Mutating a minibinder against a Ramlibacter surface-adhesin E family protein

The target is a surface-adhesin E family protein from Ramlibacter.

Target sequence: MKKPVLALCCATMSCAAMASWVRVAEDPEAIAYYDPASVEHTAHVATLWELRDFRRAATSASDRVFRSAKSQTQYDCAAERGRVIVQQPFEGQMGEGRALDAPRIDGDWEAIDPGSARAAVLAQVCGK

Starting binder sequence: MKKKEIKKAKKELEKIFKKFKVSEKERKRIMSLAVQNGDGFAYLFFANVKEFKKFNKELKKLKKKYPGVSLKDLLRALD

Predicted structure:
């Protein structure tokens, strides 16, 4: 008679709970973050998610109150330009709380000001 | 020469803010976000994409009219 074999389940440590946001810049109005795990390259273009965490609540022209925003952005590593594709404001800090509408705005490619938060992100995702 | 152009560009920027009913409290923040992250971040402060696109068109006209005046110059002038 064969005895039943007790299956030993190895506990796997989940690394997924680590914060996805890496701080890259700040000013009196906001702290800038990006998500390194979201970065995807196609040719010279990096596409990723960024976060702006406002130090105080902001109000839109339609009286929407928000405390942070997630943005899908692109960087052209060859031309050193950037653009915003999607903007999603959140009522809470750090992309938490109620999410507001996230339209595609498909912004134009723009030159990146030296010393800006964009410049810091460009350096991270383009190997500057 | 550059100080005189910045003063003129600032006056036109303030007219644009008034046209789009941007509160005085948010003007520096909008400009700071535009400088730091691009004009697309101004969307956060408008009712919809259509109003943002109208504002952005006016801002681009201003930048073209005063090519020696950067958004960083304008942000500093709002202080």
């Amino acid at each position: 008679m064969k005895k039943p074999v007790l299956a030993l389940c190895c506990a796997t440590m989940s690394c997924a709970a680590m914060a996805s946001w890496v701080r890259v810049a700040e000013d009196p109005e906001a702290i800038a973050y990006y998500d390194p795990a979201s970065v995807e390259h196609t040719a010279h273009v990096a596409t990723l998610w960024e976060l702006r965490d406002f130090r105080r609540a902001a109000t839109s022209a339609s009286d929407r109150v928000f405390r942070s925003a997630k943005s899908q952005t692109q960087y052209d590593c060859a031309a050193e330009r950037g653009r915003v594709i999607v903007q999603q404001p959140f009522e809470g800090q750090m992309g938490e709380g109620r999410a507001l509408d996230a339209p595609r705005i498909d912004g134009d490619w723009e030159a990146i000001d030296p010393g800006s938060a964009r410049a810091a992100v460009l350096a991270q995702v383009c190997g500057k | 020469m550059k100080k005189k152009e910045i003063k003129k560009a600032k006056k036109e920027l303030e007219k644009i803010f008034k046209k789009f009913k941007v509160s005085e409290k948010e003007r520096k923040r909008i400009m700071s976000l535009a400088v730091q992250n691009g004009d697309g971040f101004a969307y956060l402060f408008f009712a919809n994409v259509k109003e943002f696109k109208k504002f952005n068109k006016e801002l681009k006209k201003l930048k073209k009219k005063y090519p020696g005046v950067s958004l960083k110059d304008l942000l500093r002038a709002l202080d």

All structures and binding effects here are computational predictions, with no experimental measurements behind them.

1. How do S23K, D39I and F41W together affect the starting binder? Prediction: greatly improved binding. Binder Ser23, in a loop, has no steady contact, whereas lysine reaches target Thr59 and forms a salt bridge with Asp63. In helix 3, Ile39 keeps the backbone hydrogen bond to target Glu110 while removing a negative charge beside it. Trp41 covers target Arg52, Ser71, Val84 and Gln87, as phenylalanine does, and its larger ring adds Glu50. Any of these may contribute. This design becomes the baseline, carrying all three mutations forward.

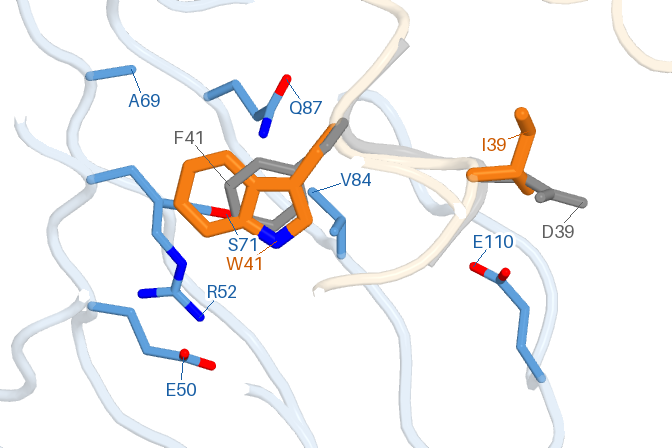
F41W and D39I near target Glu50, Arg52, Val84 and Glu110, with old side chains gray, new ones orange and target residues blue. The close-ups each come from a single predicted structure, whose polar contacts are dashed; the discussion ignores those that don't recur across predictions.

2. Is R29Q expected to enhance or reduce affinity? Prediction: reduce it. In helix 2, binder Arg29 forms a salt bridge with target Glu29 and hydrogen-bonds to the backbone of Arg56 and Ala57. The shorter, neutral glutamine still touches target Glu29 and Ala58 but loses those bonds, which probably outweighs removing a positive charge near target Arg56.

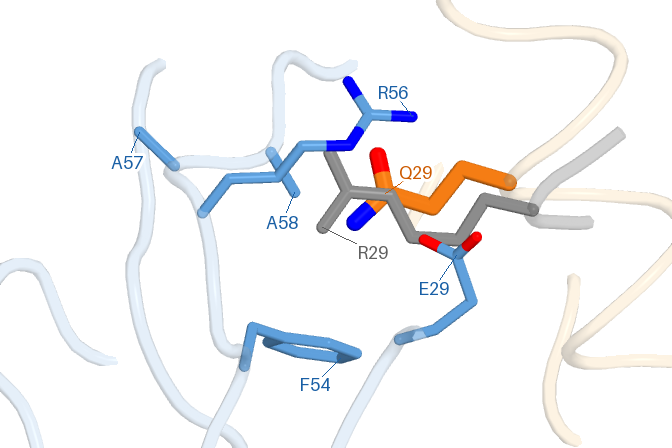
R29Q beside target Glu29, Arg56, Ala57 and Ala58.

3. Does Y43H give a stronger binder, a weaker binder or no change? Prediction: essentially no change. In helix 3, histidine keeps tyrosine's contacts with target Pro103 and Ile105 and trades packing against Gln87 for a hydrogen bond. Binder Trp41 also stops resting on that glutamine. The exchange appears roughly even, and the baseline keeps tyrosine.

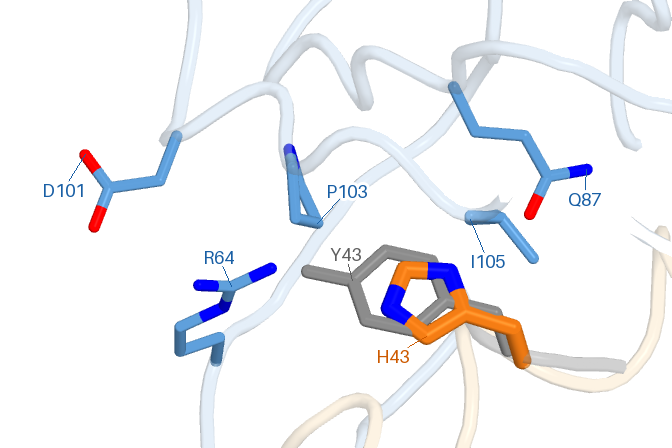
Y43H with target Gln87, Pro103 and Ile105.

4. What is the binding outcome of Q36N? Prediction: no meaningful shift. Asparagine in helix 2 gives up contact with target Ser116 and a side-chain hydrogen bond to Ala117. The backbone-to-backbone bonds with target Ala117 and Arg118 survive, suggesting that they matter more. The baseline stands.

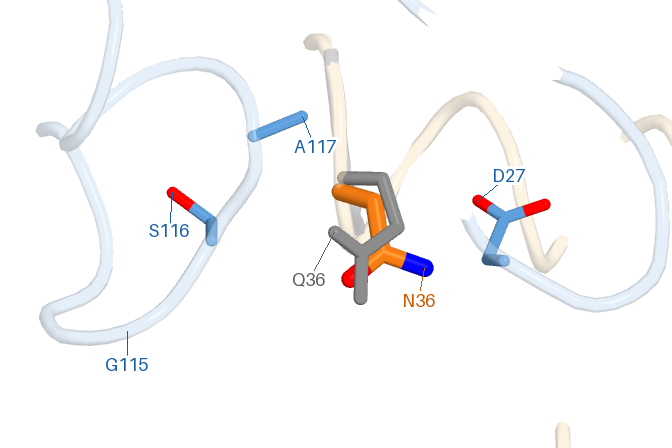
Q36N near target Asp27, Ser116 and Ala117.

5. How does binding respond to E26Y, V35Y and W41H? Prediction: it is impaired. Both helix 2 tyrosines add contacts, Tyr26 with target Thr59 and Tyr35 with target Asp113 and Ser116. His41 hydrogen-bonds to target Ser71 but no longer covers Glu50 or Arg52, and binder Lys23 loses its salt bridge. The smaller ring at 41 is a plausible cause, though its effect is not isolated.

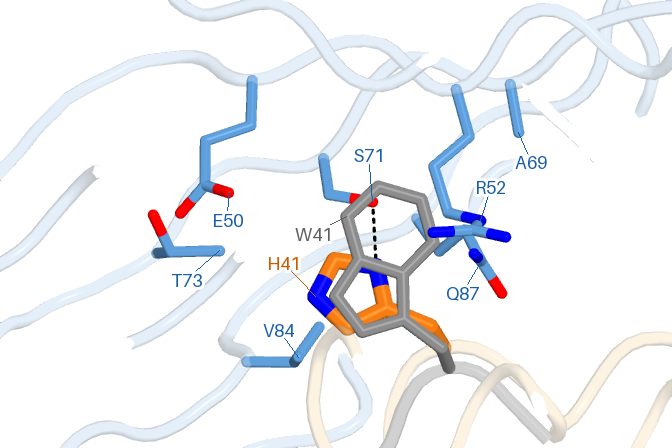
W41H among target Glu50, Arg52, Ser71, Val84 and Gln87.

6. Should F20M, N37R and F45M raise or lower affinity? Prediction: lower it sharply. Binder Asn37, in helix 2, hydrogen-bonds to target Arg52. Arginine gains a salt bridge with target Glu50 but replaces that hydrogen bond with a potentially repulsive pairing of positive charges. In helix 3, Met45 loses phenylalanine's aromatic contact with target Phe66. Either change could be costly, while position 20 in helix 1 only grazes target Ala61 before and after.

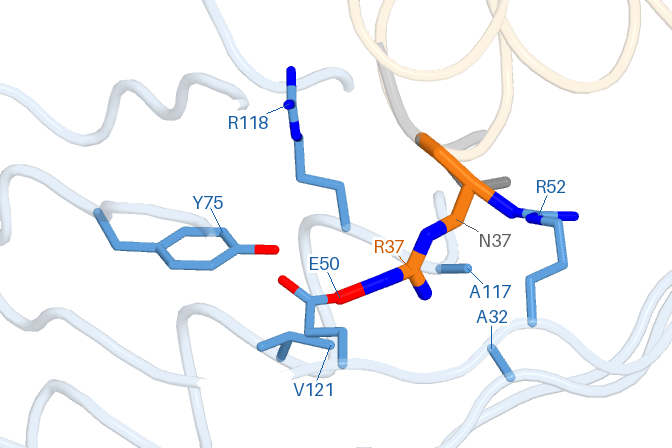
N37R with target Glu50, Arg52, Ala117 and Arg118.

7. Is the binder stronger, weaker or unchanged with Q36E? Prediction: about unchanged. Glutamate preserves the hydrogen bonds to target Ala117 and Arg118, which may explain why losing Ser116 contact and sitting near the acidic Asp27 are tolerated. The baseline retains Gln36.

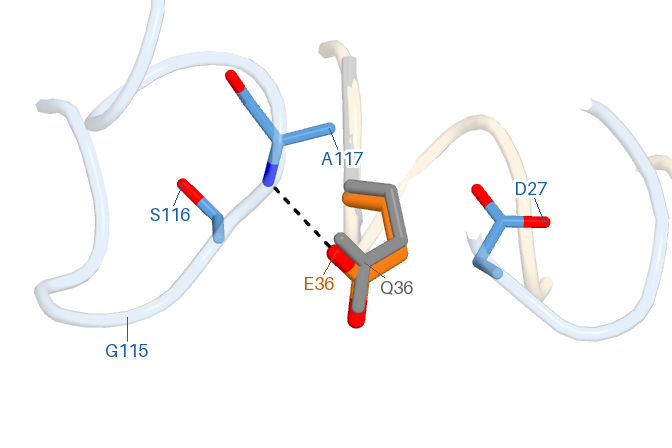
Q36E beside target Asp27, Ser116 and Ala117.

8. What do L33Y, V35Q and K53R do to binding? Prediction: a large reduction. In helix 2, Tyr33 adds target Arg52 to leucine's contact with Phe54, and Gln35 gains a hydrogen bond to target Asp113. In helix 4, however, Arg53 loses lysine's hydrogen bond to the backbone of target Ile105, despite having the same charge. That loss or the added bulk at 33 may hurt, but the contacts do not clearly explain so large a drop.

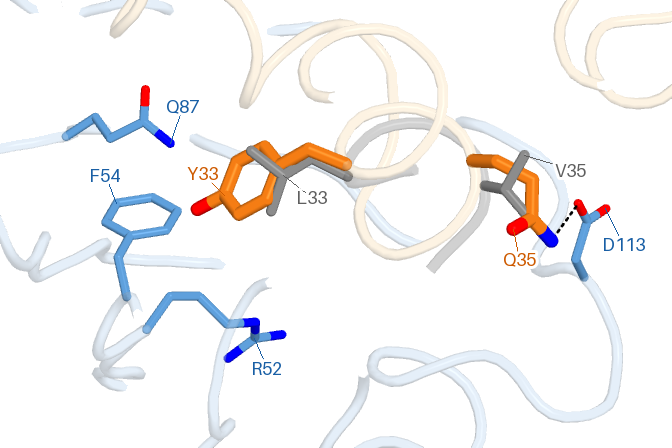
L33Y and V35Q with target Arg52, Phe54 and Asp113.

9. How does binding fare with Q36T, F46Y and K53L? Prediction: it is impaired. Unlike asparagine and glutamate, the branched Thr36 loses the backbone bonds to target Ala117 and Arg118. Leucine's side chain at 53 cannot donate a hydrogen bond to target Ile105. Both losses are likely contributors, whereas loop residue 46 keeps its backbone bond to target Arg64.

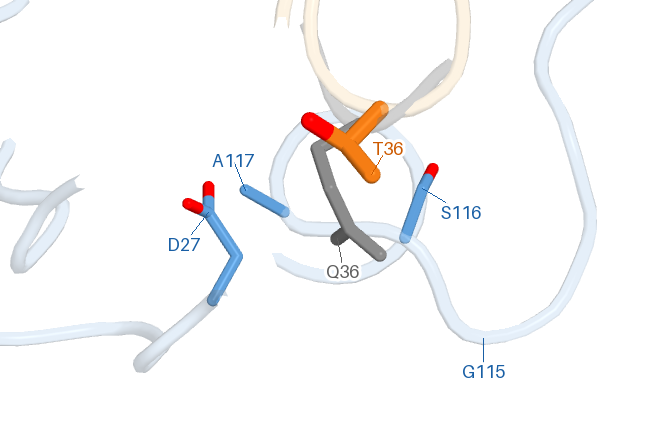
Q36T near target Asp27, Ser116 and Ala117.

10. Are K23S, R29K and Q36E together affinity-enhancing or affinity-reducing? Prediction: reducing. Ser23 gives up the salt bridge to target Asp63. Lys29 stays positive but reproduces neither arginine's salt bridge with target Glu29 nor its bonds to the target backbone. Since Q36E alone changes little, the other two mutations are the likelier causes.

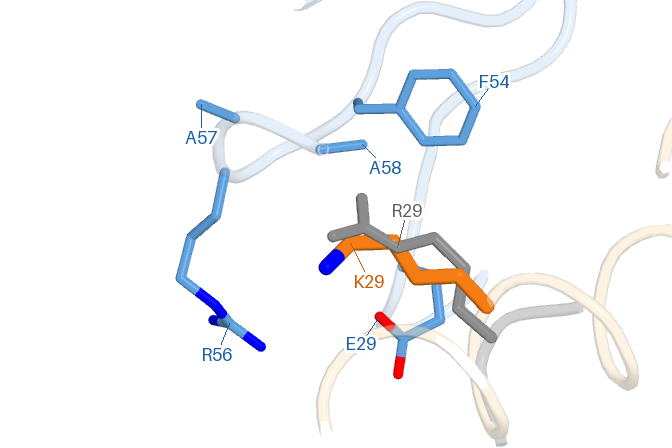
R29K beside target Glu29, Arg56, Ala57 and Ala58.

11. Do K23R, R29P and G38M make the binder stronger, weaker or no different? Prediction: much weaker. Arg23 keeps the salt bridge to target Asp63, and Met38, in a loop, gains contact with target Arg118. Pro29 retains only packing against target Glu29. Losing arginine's polar bonds probably matters most, and proline, which lacks a backbone NH, may also distort helix 2.

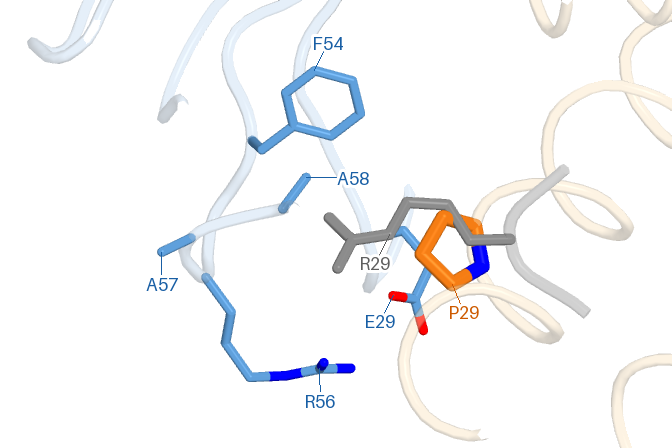
R29P with target Glu29, Phe54, Arg56 and Ala58.

12. What is the outcome for binding of K23M, S32A and L33N? Prediction: a reduction. Uncharged Met23 loses contact with target Thr59 and Asp63, while polar Asn33 scarcely reaches target Phe54, where leucine makes a hydrophobic contact. Position 32 only brushes target Glu29 either way, so the other losses seem more relevant.

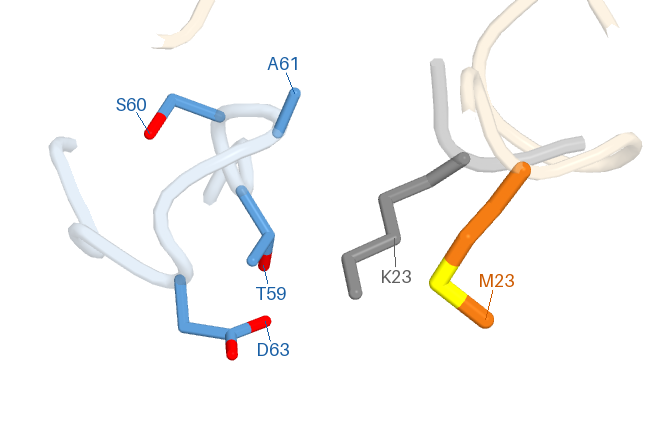
K23M near target Thr59, Ser60, Ala61 and Asp63.

13. How does F45V affect binding? Prediction: it impairs it. Valine keeps the backbone bond to target Ala61 but loses the ring's contacts with Ala58 and Phe66. This single mutation suggests that the patch needs a large hydrophobic side chain, consistent with methionine also missing target Phe66 in design 6.

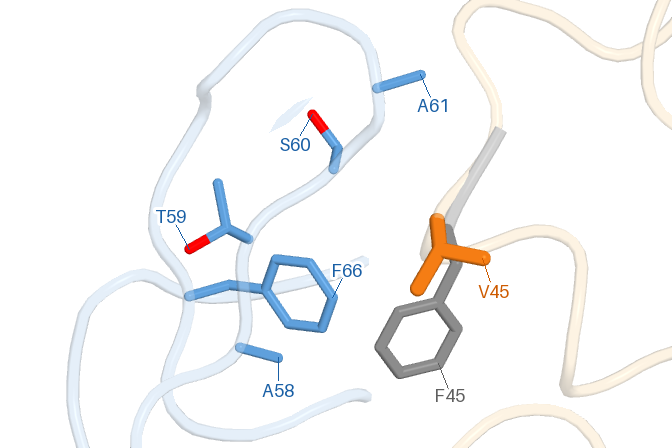
F45V among target Ala58, Ala61 and Phe66.

14. Is L44P expected to raise or lower affinity? Prediction: raise it. In helix 3, proline keeps leucine's contacts with target Phe66, Gln87 and Pro89, gives up Ala69 and gains a backbone hydrogen bond with Ala61. Binder Lys23 now touches target Ala61 and Lys25 hydrogen-bonds to target Thr59, although some contacts with target Phe54 and Arg56 disappear. Proline often disrupts helices, but here it may settle the backbone against the target's 59–61 stretch. This design becomes the baseline.

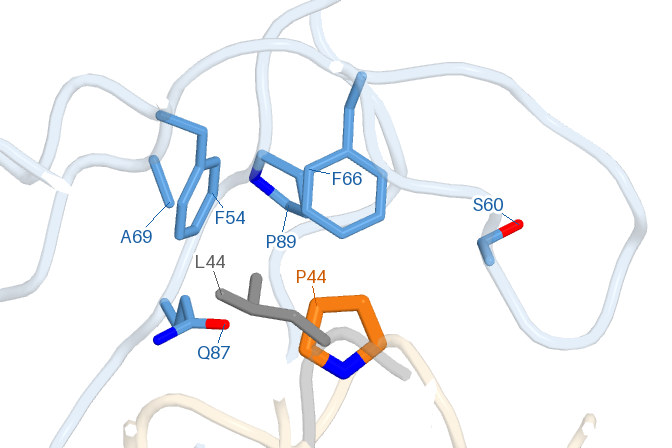
L44P with target Phe66, Ala69, Gln87 and Pro89.

15. Do Q36K, I39G and K60R yield a stronger binder, a weaker one or no change? Prediction: a weaker one. Lys36 keeps the backbone bond with target Ala117 but loses the one with Arg118, along with glutamine's side-chain contacts. Gly39 still bonds to target Glu110, and Arg60 in helix 4 preserves the salt bridge with target Asp108. The losses at 36 may be responsible, or glycine may loosen helix 3.

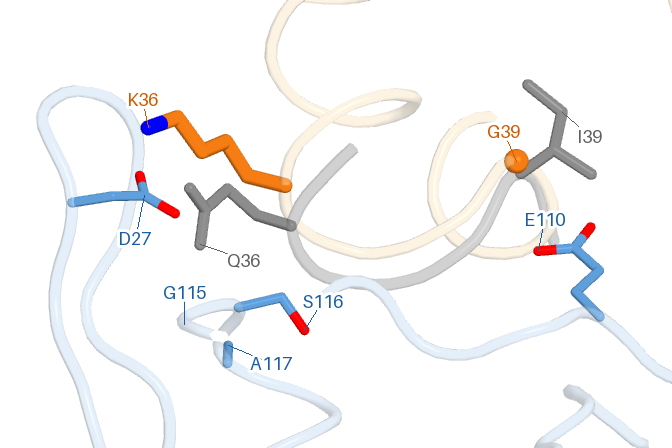
Q36K and I39G near target Asp27, Glu110, Ser116 and Ala117.

16. What happens to binding with E26D? Prediction: no meaningful shift. The shorter aspartate loses glutamate's hydrogen bond to the backbone of target Thr59. Binder Lys23 and Lys25 also shed nearby contacts, while Val49 gains one with target Ile105. The lost contacts appear dispensable or offset, and the baseline keeps Glu26.

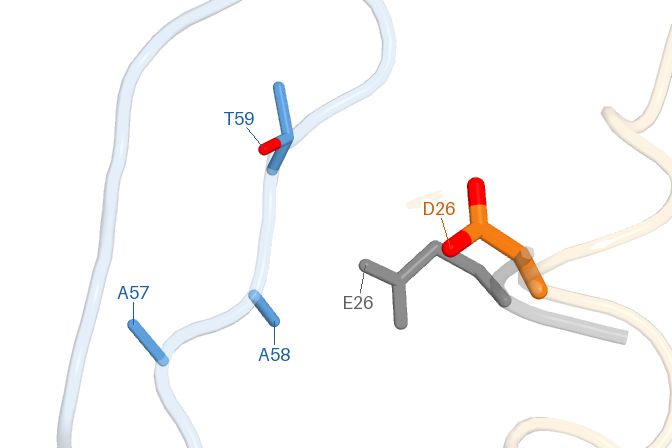
E26D beside target Ala57, Ala58 and Thr59.

The best overall is design 14, which carries S23K, D39I, F41W and L44P. It is predicted to bind far better than the starting binder, and its interface is modelled with confidence.

Final binder sequence: MKKKEIKKAKKELEKIFKKFKVKEKERKRIMSLAVQNGIGWAYPFFANVKEFKKFNKELKKLKKKYPGVSLKDLLRALD

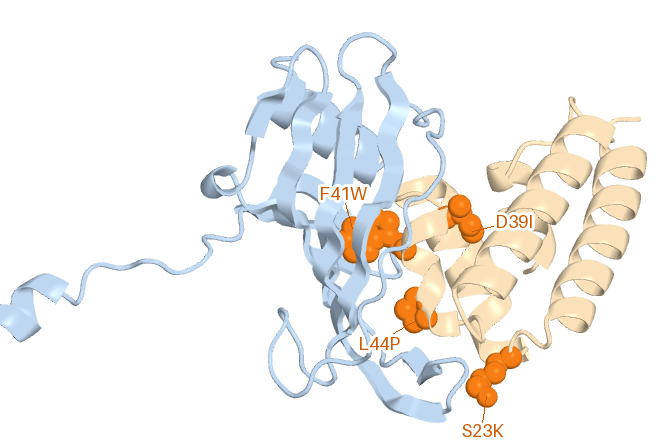
The final complex, with the target pale blue, the binder pale orange and side chains that differ from the start as orange spheres.

Against this target, the predictions most directly favor three binder residues: Arg29 to bond with target Glu29 and the nearby backbone, Phe45 to cover target Ala58 and Phe66, and Pro44 beside target Phe66 and Pro89. As a group, they also favor a positive charge at 23 facing target Asp63, an uncharged isoleucine at 39 beside target Glu110, and a large aromatic ring at 41 over target Arg52 and Val84.

Binder position 36 accepts glutamine, asparagine or glutamate, all of which keep the backbone paired with target Ala117 and Arg118. Leu33, Asn37 and Lys53 seem worth retaining, though that evidence comes only from combined mutations. The predictions argue against replacing Arg29 or shrinking Phe45 and, less certainly, against a small ring at 41, threonine or lysine at 36, and a positive charge next to target Arg52.